Mutations in an antibody Fv designed against an Alkaliphilus DUF3189 family protein

The target was a DUF3189 family protein from Alkaliphilus: MKYIYVFKKNDYAALLAAYIHLKMDYKHIKTKAIEPMKLFFMGIDHKLNEVYIIKSSCKIKILINILNGLATIFNHSIIIINLSKYDSFFYRINKKELNRSINKRMLEWRL

The starting Fv, numbered sequentially along each chain, was: VH: QVQLQESGPGLVKPSQTLSLTCTVSGGSTGSSRAGWSWIRQPPGKGLEWIGVIAYSGETLYSPSLKSRVSISWDTSKNQFSLKLSSVTPADTAVYYCARLEESDPSVYFAYWGQGTMVTVSS VL: QSALTQPPSVSGTPGQSVTISCAGANNILEDNDDVSWYQQLPGTAPKLMIYKVSKRPSGIPDRFSGSKSGNTASLTISGLQAEDEADYYCASVDDYYLHVFGTGTKLTVL

Co-folded model of the target and the binder:
């Protein structure tokens, strides 16, 4: 199974979600500019799922359609996690609330 | 219905600190996802954003004013305030307070006070 | 030094349509739905007319409409009326969470 975290503006949220999924230490995430429209492999979880992040340079819906189309053509099983909620102004200026929200979603999904 | 009202002195001398208060009524200020902003308008000119304090207490300021501006919240009084230090005549403007709201990650200034004129003059 | 540039003035006659443009610098509006429009009647505070590019708050007439194409947002006022004579400002948020108002447009109804 391939998990693909898609985002547009909140690079920290994408890294945080992937780190939590992979059970990596996320206290000191260093945000670097992430190249858009490129899948970045983040690791393999304990259930042997692959974890990716991808930054969109277009509308998130367009990127999701492209990824679903590619998965169909290559007969891959993918799960797309849309992090565009965290592009919100109040999440981007409030890391504490962002961290709480992402942790809550990961627990709800048992990731 | 949310209502905002600016209050403070209309005349401030150069080098002093401009201090304004916005009183919020008719709605919840501490329990909803909102921001509380100051915006100014020099006479005959356009709108200039000063800064915001989020419901969570985080602040963000315009870079041109950041070294001189402070926005704070008084949770007990449903008020937020602006302090702008070391004022000059260039800070003469109508000062508005406004409520910043968010809908489906877009933000906008949903409610505005009537504005208060502040003149900086000797 | 606004990243959002509007024409200084536009004019129209009653019953016609006018469009006010809001052009972003540095692609600030590209794939950015944080666009709002404000009407400021003479001597009054600004009033929210449009948010999220094209949404109208309750109480705003449907003759006010908003759109965006690429890095340019537009406010269109159809069925122009004398009371529409005002200053109009677009606004957005950049990648650093800084709010920006457009340069403003004076609408004159002839």
């Amino acid at each position: 199974m391939k998990y693909i975290y898609v985002f547009k503006k909140n690079d920290y949220a994408a890294l945080l979600a992937a780190y939590i999924h992979l059970k990596m230490d996320y206290k000191h995430i260093k945000t670097k500019a992430i190249e858009p429209m490129k899948l970045f492999f983040m690791g393999i979880d304990h259930k042997l799922n692959e974890v990716y992040i991808i930054k969109s340079s277009c509308k998130i819906k367009i990127l999701i359609n492209i990824l679903n189309g590619l998965a169909t053509i290559f007969n891959h099983s993918i799960i797309i996690i849309n992090l565009s909620k965290y592009d919100s102004f109040f999440y981007r200026i409030n890391k504490k609330e962002l961290n709480r929200s992402i942790n809550k979603r990961m627990l709800e999904w048992r990731l | 219905q949310v209502q905002l009202q600016e209050s403070g002195p209309g005349l401030v001398k150069p080098s002093q600190t401009l201090s304004l208060t916005c009183t919020v009524s008719g709605g919840s200020t501490g329990s909803s996802r909102a921001g509380w902003s100051w915006i100014r308008q020099p006479p005959g000119k356009g709108l200039e954003w000063i800064g915001v304090i989020a419901y969570s207490g985080e602040t963000l300021y315009s870079p041109s004013l950041k070294s001189r501006v402070s926005i704070s919240w008084d949770t007990s009084k449903n008020q937020f305030s602006l302090k702008l230090s070391s004022v000059t005549p260039a800070d003469t403007a109508v000062y508005y307070c406004a409520r910043l709201e968010e809908s489906d990650p877009s933000v906008y200034f949903a409610y505005w006070g009537q504005g208060t004129m502040v003149t900086v003059s000797s | 030094q606004s990243a959002l540039t509007q024409p200084p003035s536009v004019s129209g006659t009653p019953g016609q349509s006018v469009t006010i443009s809001c052009a972003g610098a540095n692609n600030i509006l590209e794939d950015n739905d944080d666009v709002s429009w404000y009407q400021q009647l003479p001597g009054t505070a600004p009033k929210l007319m449009i948010y999220k590019v094209s949404k109208r708050p309750s109480g705003i007439p449907d003759r006010f409409s908003g759109s965006k194409s690429g890095n340019t947002a537009s406010l269109t006022i159809s069925g122009l009326q004398a009371e529409d004579e005002a200053d109009y400002y677009c606004a957005s948020v950049d990648d650093y969470y800084l709010h920006v108002f457009g340069t403003g447009t004076k609408l004159t109804v002839l």

All structures and binding changes were computed predictions, not laboratory measurements.

The first trial made heavy-chain L100->Y in CDR-H3. The starting design had no reliable pose, so the leucine's contacts were unknown. In a word, predicted binding was worse. The variant could not be placed reliably either, leaving the result unexplained.

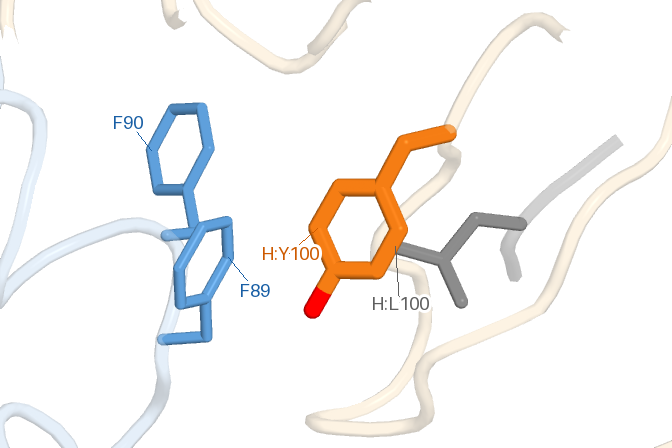
Heavy-chain L100->Y, with the old side chain in gray, the new one in orange, and target F89 and F90 in blue. Throughout, dashed lines are the polar contacts of just the one model drawn; only those that persist from model to model count as bonds in the text.

Heavy-chain L60->R put a positive charge in CDR-H2 of the starting design, replacing another leucine with no assignable partners. The estimate was that it weakened binding. No dependable pose emerged to suggest why.

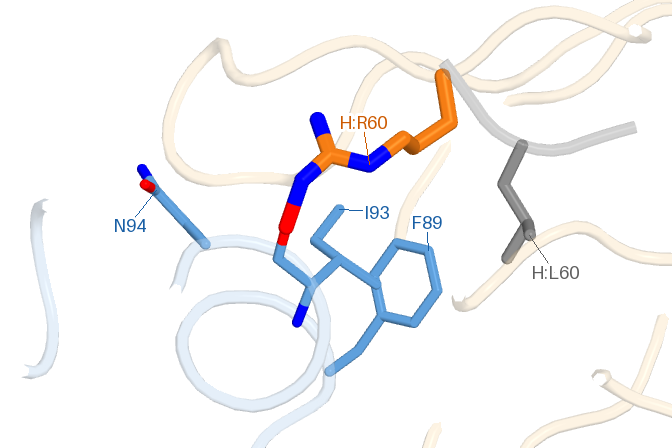
Heavy-chain L60->R with target F89, I93 and N94.

Heavy-chain Y55->D exchanged a CDR-H2 aromatic ring, whose contacts were also unknown, for a short acid. In the model, the Fv appeared worse at binding the target. Its placement remained too uncertain to interpret.

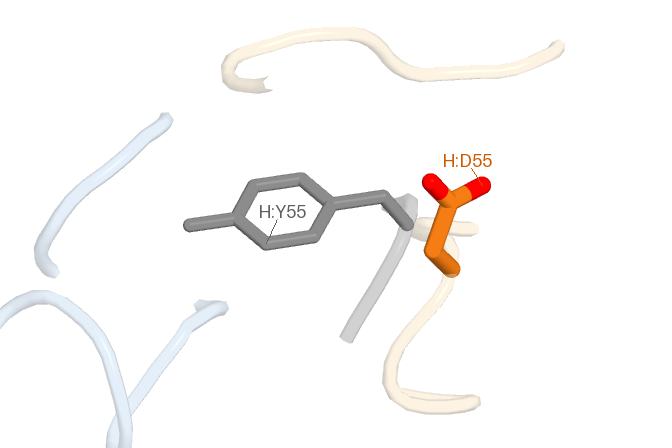
Heavy-chain Y55->D, with the old binder laid onto the new pose and no target residue near enough to draw.

Heavy-chain V107->R replaced a small CDR-H3 hydrophobe of undetermined contacts with a long, charged side chain. Where this mutation was made, predicted affinity slipped. The pose was again unresolved, and the starting sequence remained the best design so far.

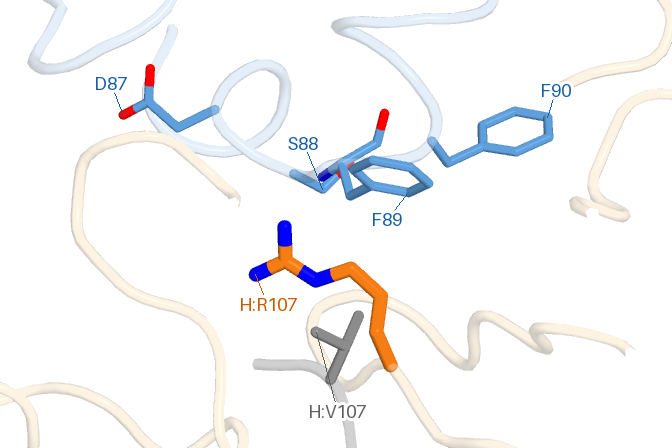
Heavy-chain V107->R with target D87, S88, F89 and F90.

Heavy-chain P105->H + light-chain Y97->P removed a proline from CDR-H3 and introduced one into CDR-L3. Neither old residue had assignable contacts. In short, predicted binding was far better, and both mutations were carried forward. The Fv now adopted a reliable pose, with light-chain P97 against target F89, R92 and I93, and heavy-chain H105 grazing target S84, K85 and S88. Because proline restricts the backbone, either mutation may have reshaped its loop to suit the target, and their contributions could not be separated.

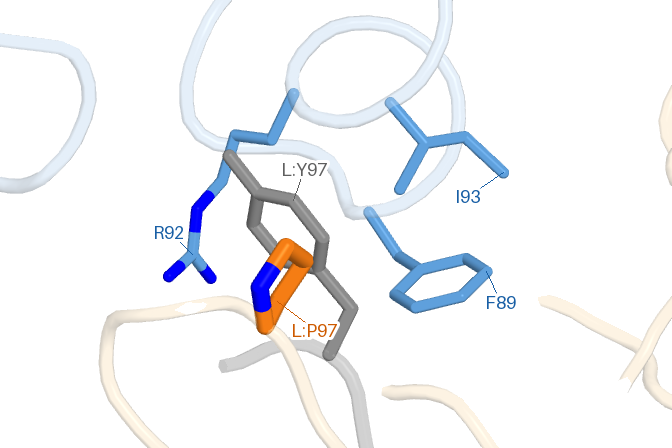
Light-chain Y97->P with target F89, R92 and I93.

Heavy-chain A54->Y enlarged a CDR-H2 residue that rested on target F90. The mutation was estimated to weaken binding greatly. The variant lost its defined pose, which suggested that a phenol ring did not fit where the methyl group had been.

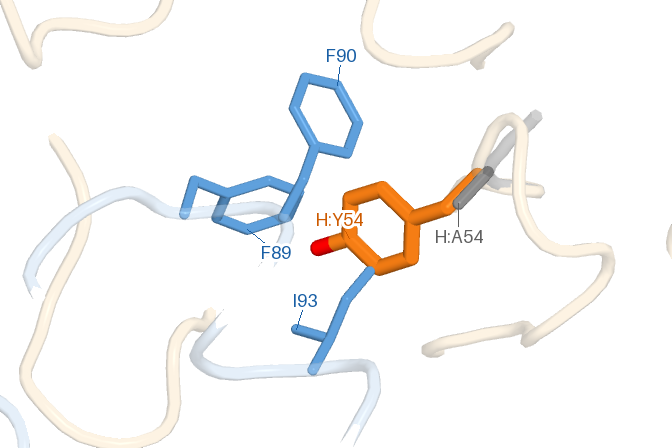
Heavy-chain A54->Y, laid onto the earlier design's pose, with target F89, F90 and I93.

Light-chain D31->L + D94->G removed two acids. The first lay against target S57, and the second hydrogen-bonded through its backbone to target R92. The modelled Fv appeared worse at binding. Both contacts survived and heavy-chain H105 settled against target S88, but the backbone bond from light-chain D95 to target R92 disappeared, as did the salt bridge from heavy-chain R33 to target E97. A more flexible CDR-L3 or less negative charge near a basic target could have been responsible.

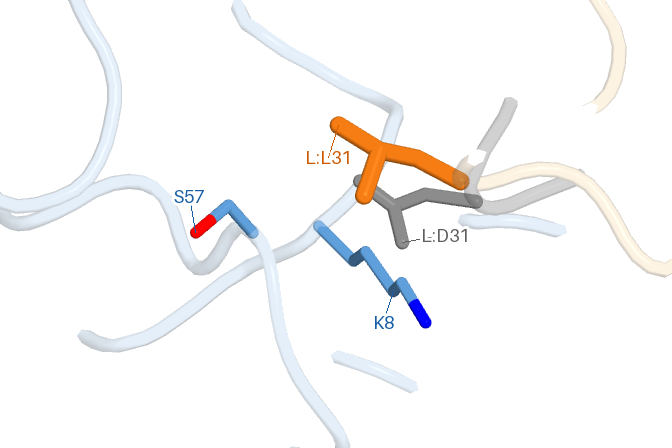
Light-chain D31->L with target K8 and S57.

Heavy-chain A54->K placed a long, positive side chain at the alanine that touched target F90. With this mutation, predicted affinity fell sharply. As with tyrosine, no reliable pose remained, pointing to size as the shared problem, although a charge beside phenylalanine may have added to the cost.

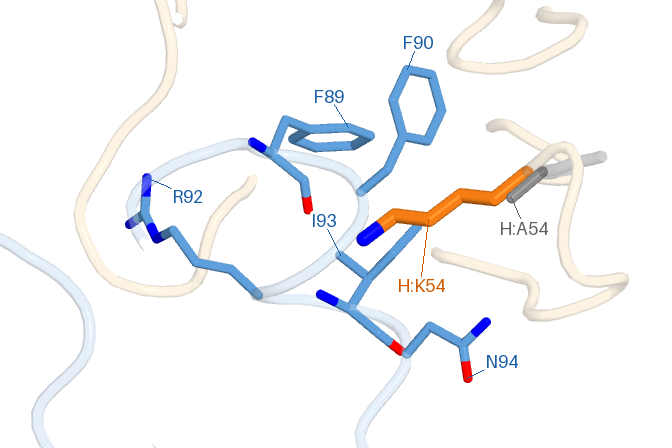
Heavy-chain A54->K, laid onto the earlier design's pose, with target F89, F90, R92, I93 and N94.

Heavy-chain R33->G removed a CDR-H1 side chain that packed against and hydrogen-bonded to target Y91 and formed the salt bridge with target E97. The predicted effect was essentially neutral, and the mutation was not retained. Glycine only brushed target F90. The arginine's contacts apparently contributed little overall, perhaps because ordering and desolvating its long side chain offset their benefit.

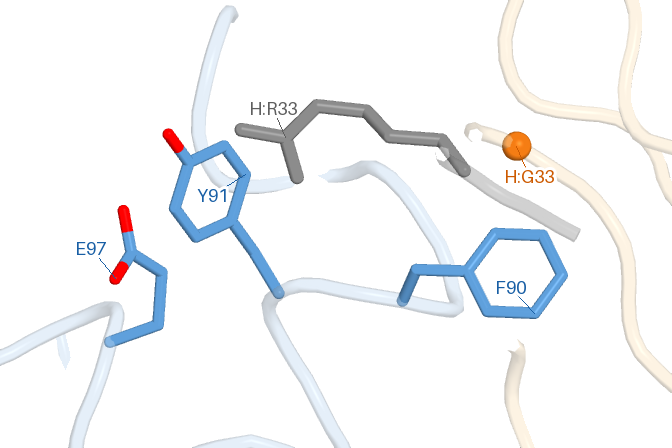
Heavy-chain R33->G with target F90, Y91 and E97.

Light-chain D31->E lengthened the CDR-L1 acid beside target S57 by one methylene. The estimate was that binding stayed about the same, and aspartate was kept. Glutamate made only marginal contact with target K8 and S57, suggesting that the acid's exact reach mattered little.

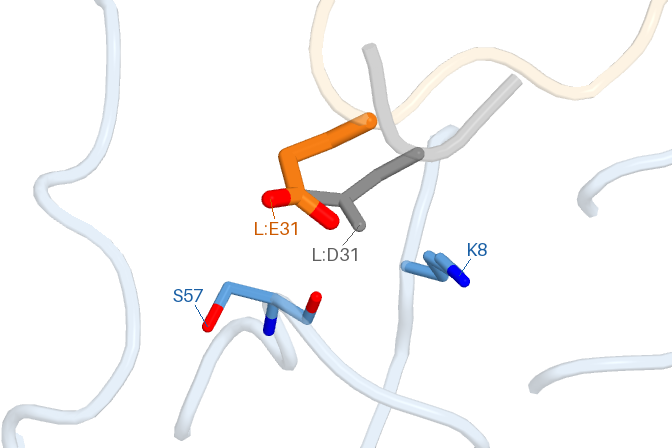
Light-chain D31->E with target K8 and S57.

Heavy-chain E102->D + light-chain D31->A shortened one acid and removed another. The CDR-H3 glutamate had touched target S88 and F90 and hydrogen-bonded to the backbone of target F89, while the aspartate had touched target S57. In the model, the pair left the Fv worse at binding. Heavy-chain D102 kept the hydrogen bond but packed against target F89 instead of F90, and light-chain A31 still met target S57. Elsewhere, heavy-chain A54 and H105 gained contacts, while heavy-chain L60 and light-chain V93 lost target F89. Altered packing around that ring or the missing charge may have mattered, but neither mutation was tested alone.

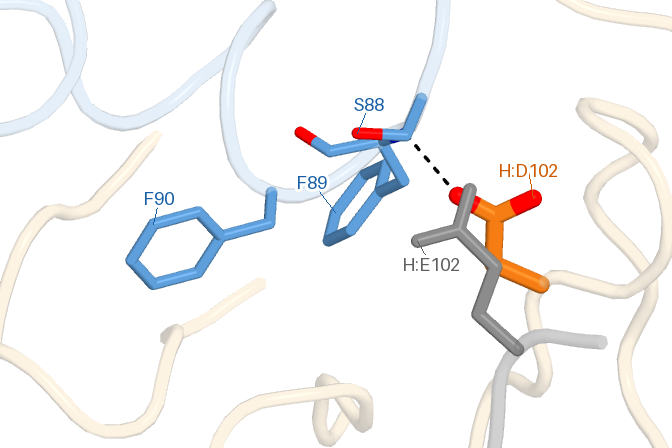
Heavy-chain E102->D with target S88, F89 and F90.

Heavy-chain V107->P replaced a CDR-H3 valine that now sat against target F89. In a word, predicted binding was better, and the variant became the best design so far. Proline kept that contact. Heavy-chain E102 gained a hydrogen bond to target S88, the backbone of heavy-chain H105 gained one to target K9, and heavy-chain L60 moved from target F89 to I93. The heavy-chain R33 salt bridge and the bond from light-chain D94 to target R92 were lost. Proline probably steadied the loop while remaining compact and nonpolar, unlike the arginine tried earlier.

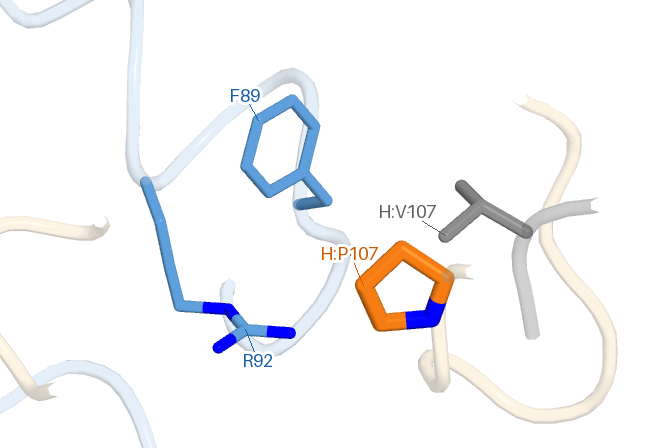
Heavy-chain V107->P with target F89 and R92.

Heavy-chain A54->F added a nonpolar ring to the alanine contacting target F90. It was estimated to weaken binding. The ring reached target F89, F90, I93 and N94, and heavy-chain E102 found new contacts with target F89 and the F90 backbone. However, the recently gained hydrogen bonds to target S88 and K9 were lost. Even uncharged bulk here seemed to disturb the fit of CDR-H3.

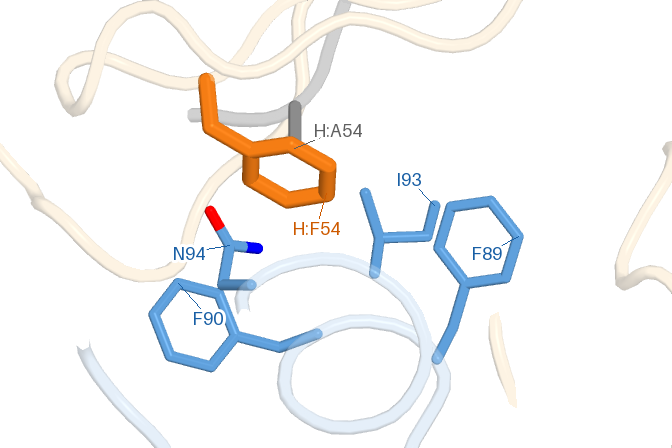
Heavy-chain A54->F with target F89, F90, I93 and N94.

Heavy-chain E58->A trimmed a CDR-H2 glutamate lying against target I93 and N94. Where this mutation was made, predicted affinity climbed, and it was carried forward. Alanine touched only target N94. The gain may have come from removing a carboxylate, which is costly to shield from water, from beside the target's nonpolar I93.

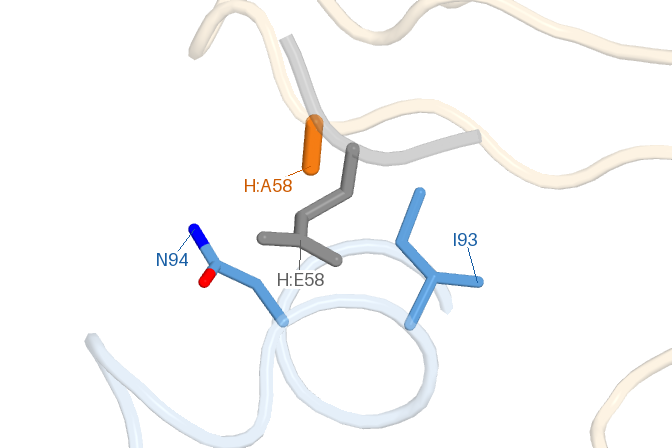
Heavy-chain E58->A with target I93 and N94.

Heavy-chain A54->Y was then repeated in the updated design, where the alanine still met target F90. The modelled Fv appeared worse at binding. This time a pose persisted but shifted, with tyrosine against target F89, F90, I93 and N94. Some contacts formed with target F89 and Y91, but heavy-chain Y55, A58 and E102 lost their packing against target F90, N94 and S88, respectively. The ring was apparently accommodated at its neighbors' expense.

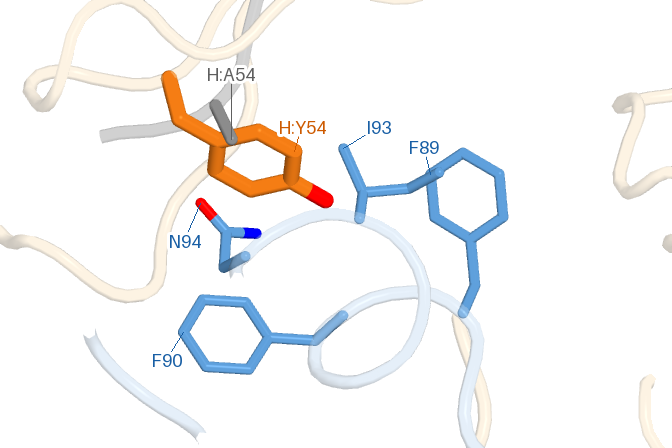
Heavy-chain A54->Y, with the old binder laid onto the new pose, beside target F89, F90, I93 and N94.

Heavy-chain H105->Y changed a residue that by now lay against target D87 and S88. Its side chain hydrogen-bonded to the target backbone at S84 and S88, and its own backbone bonded to target K9 and R92. The predicted effect was roughly neutral, and histidine was retained. Tyrosine lost the side-chain bonds, kept the backbone ones and packed across target S84, K85, D87 and S88. Broader packing may have compensated for the missing bonds.

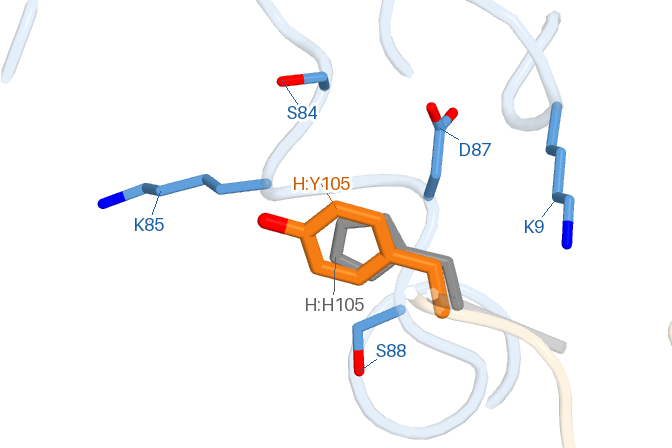
Heavy-chain H105->Y with target K9, S84, K85, D87 and S88.

Heavy-chain S106->W enlarged a CDR-H3 serine that scarcely reached target K9. The estimate was that it weakened binding. Tryptophan lay against that lysine, and packing increased around target F89 and F90, but heavy-chain H105 lost its hydrogen bonds to target K9, S88 and R92. The indole probably displaced the adjacent stretch of loop.

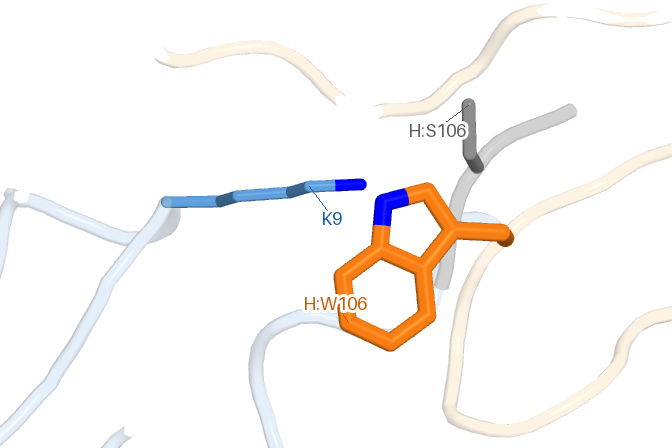
Heavy-chain S106->W with target K9.

The best design overall carried heavy-chain E58->A + P105->H + V107->P and light-chain Y97->P. It had a confidently modelled interface and was predicted to bind far better than the start.

Its sequence was: VH: QVQLQESGPGLVKPSQTLSLTCTVSGGSTGSSRAGWSWIRQPPGKGLEWIGVIAYSGATLYSPSLKSRVSISWDTSKNQFSLKLSSVTPADTAVYYCARLEESDHSPYFAYWGQGTMVTVSS VL: QSALTQPPSVSGTPGQSVTISCAGANNILEDNDDVSWYQQLPGTAPKLMIYKVSKRPSGIPDRFSGSKSGNTASLTISGLQAEDEADYYCASVDDYPLHVFGTGTKLTVL

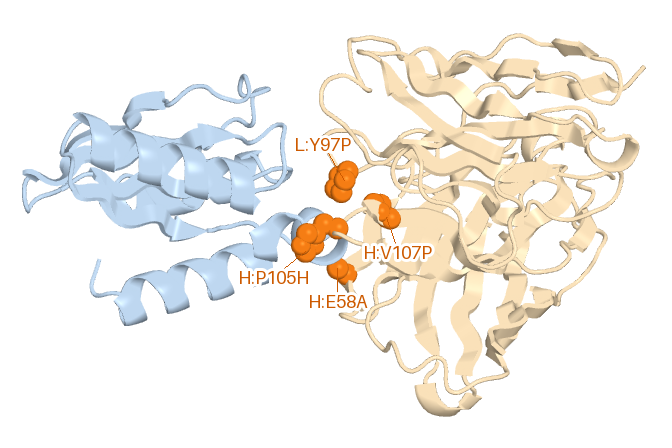
The final complex, with the target in pale blue, the binder in pale orange and the side chains that differ from the start as orange spheres.

The predictions favored a close, largely nonpolar fit around target F89, F90 and I93. Heavy-chain L100 and P107 and light-chain V93, P97 and H99 surrounded target F89. Heavy-chain A54 and Y55 covered target F90, while heavy-chain L60 and light-chain P97 met target I93. Polar contacts bordered this core: heavy-chain E102 hydrogen-bonded to target S88 and the F89 backbone, and the backbone of heavy-chain H105 to target K9 and R92. Light-chain D33 and D34 formed salt bridges with target K9, and the latter also with target R92, although neither acid was tested by mutation.

In the heavy chain, the predictions favored alanine at 54 and 58, proline at 107 and a small residue at 106, and accepted either histidine or tyrosine at 105. Support for light-chain P97 and heavy-chain E102 came only from their contacts and from paired mutations. The clearest feature to avoid was bulk at heavy-chain 54 or 106, where larger side chains could touch more of the target yet lowered predicted affinity, probably by disturbing contacts already in place.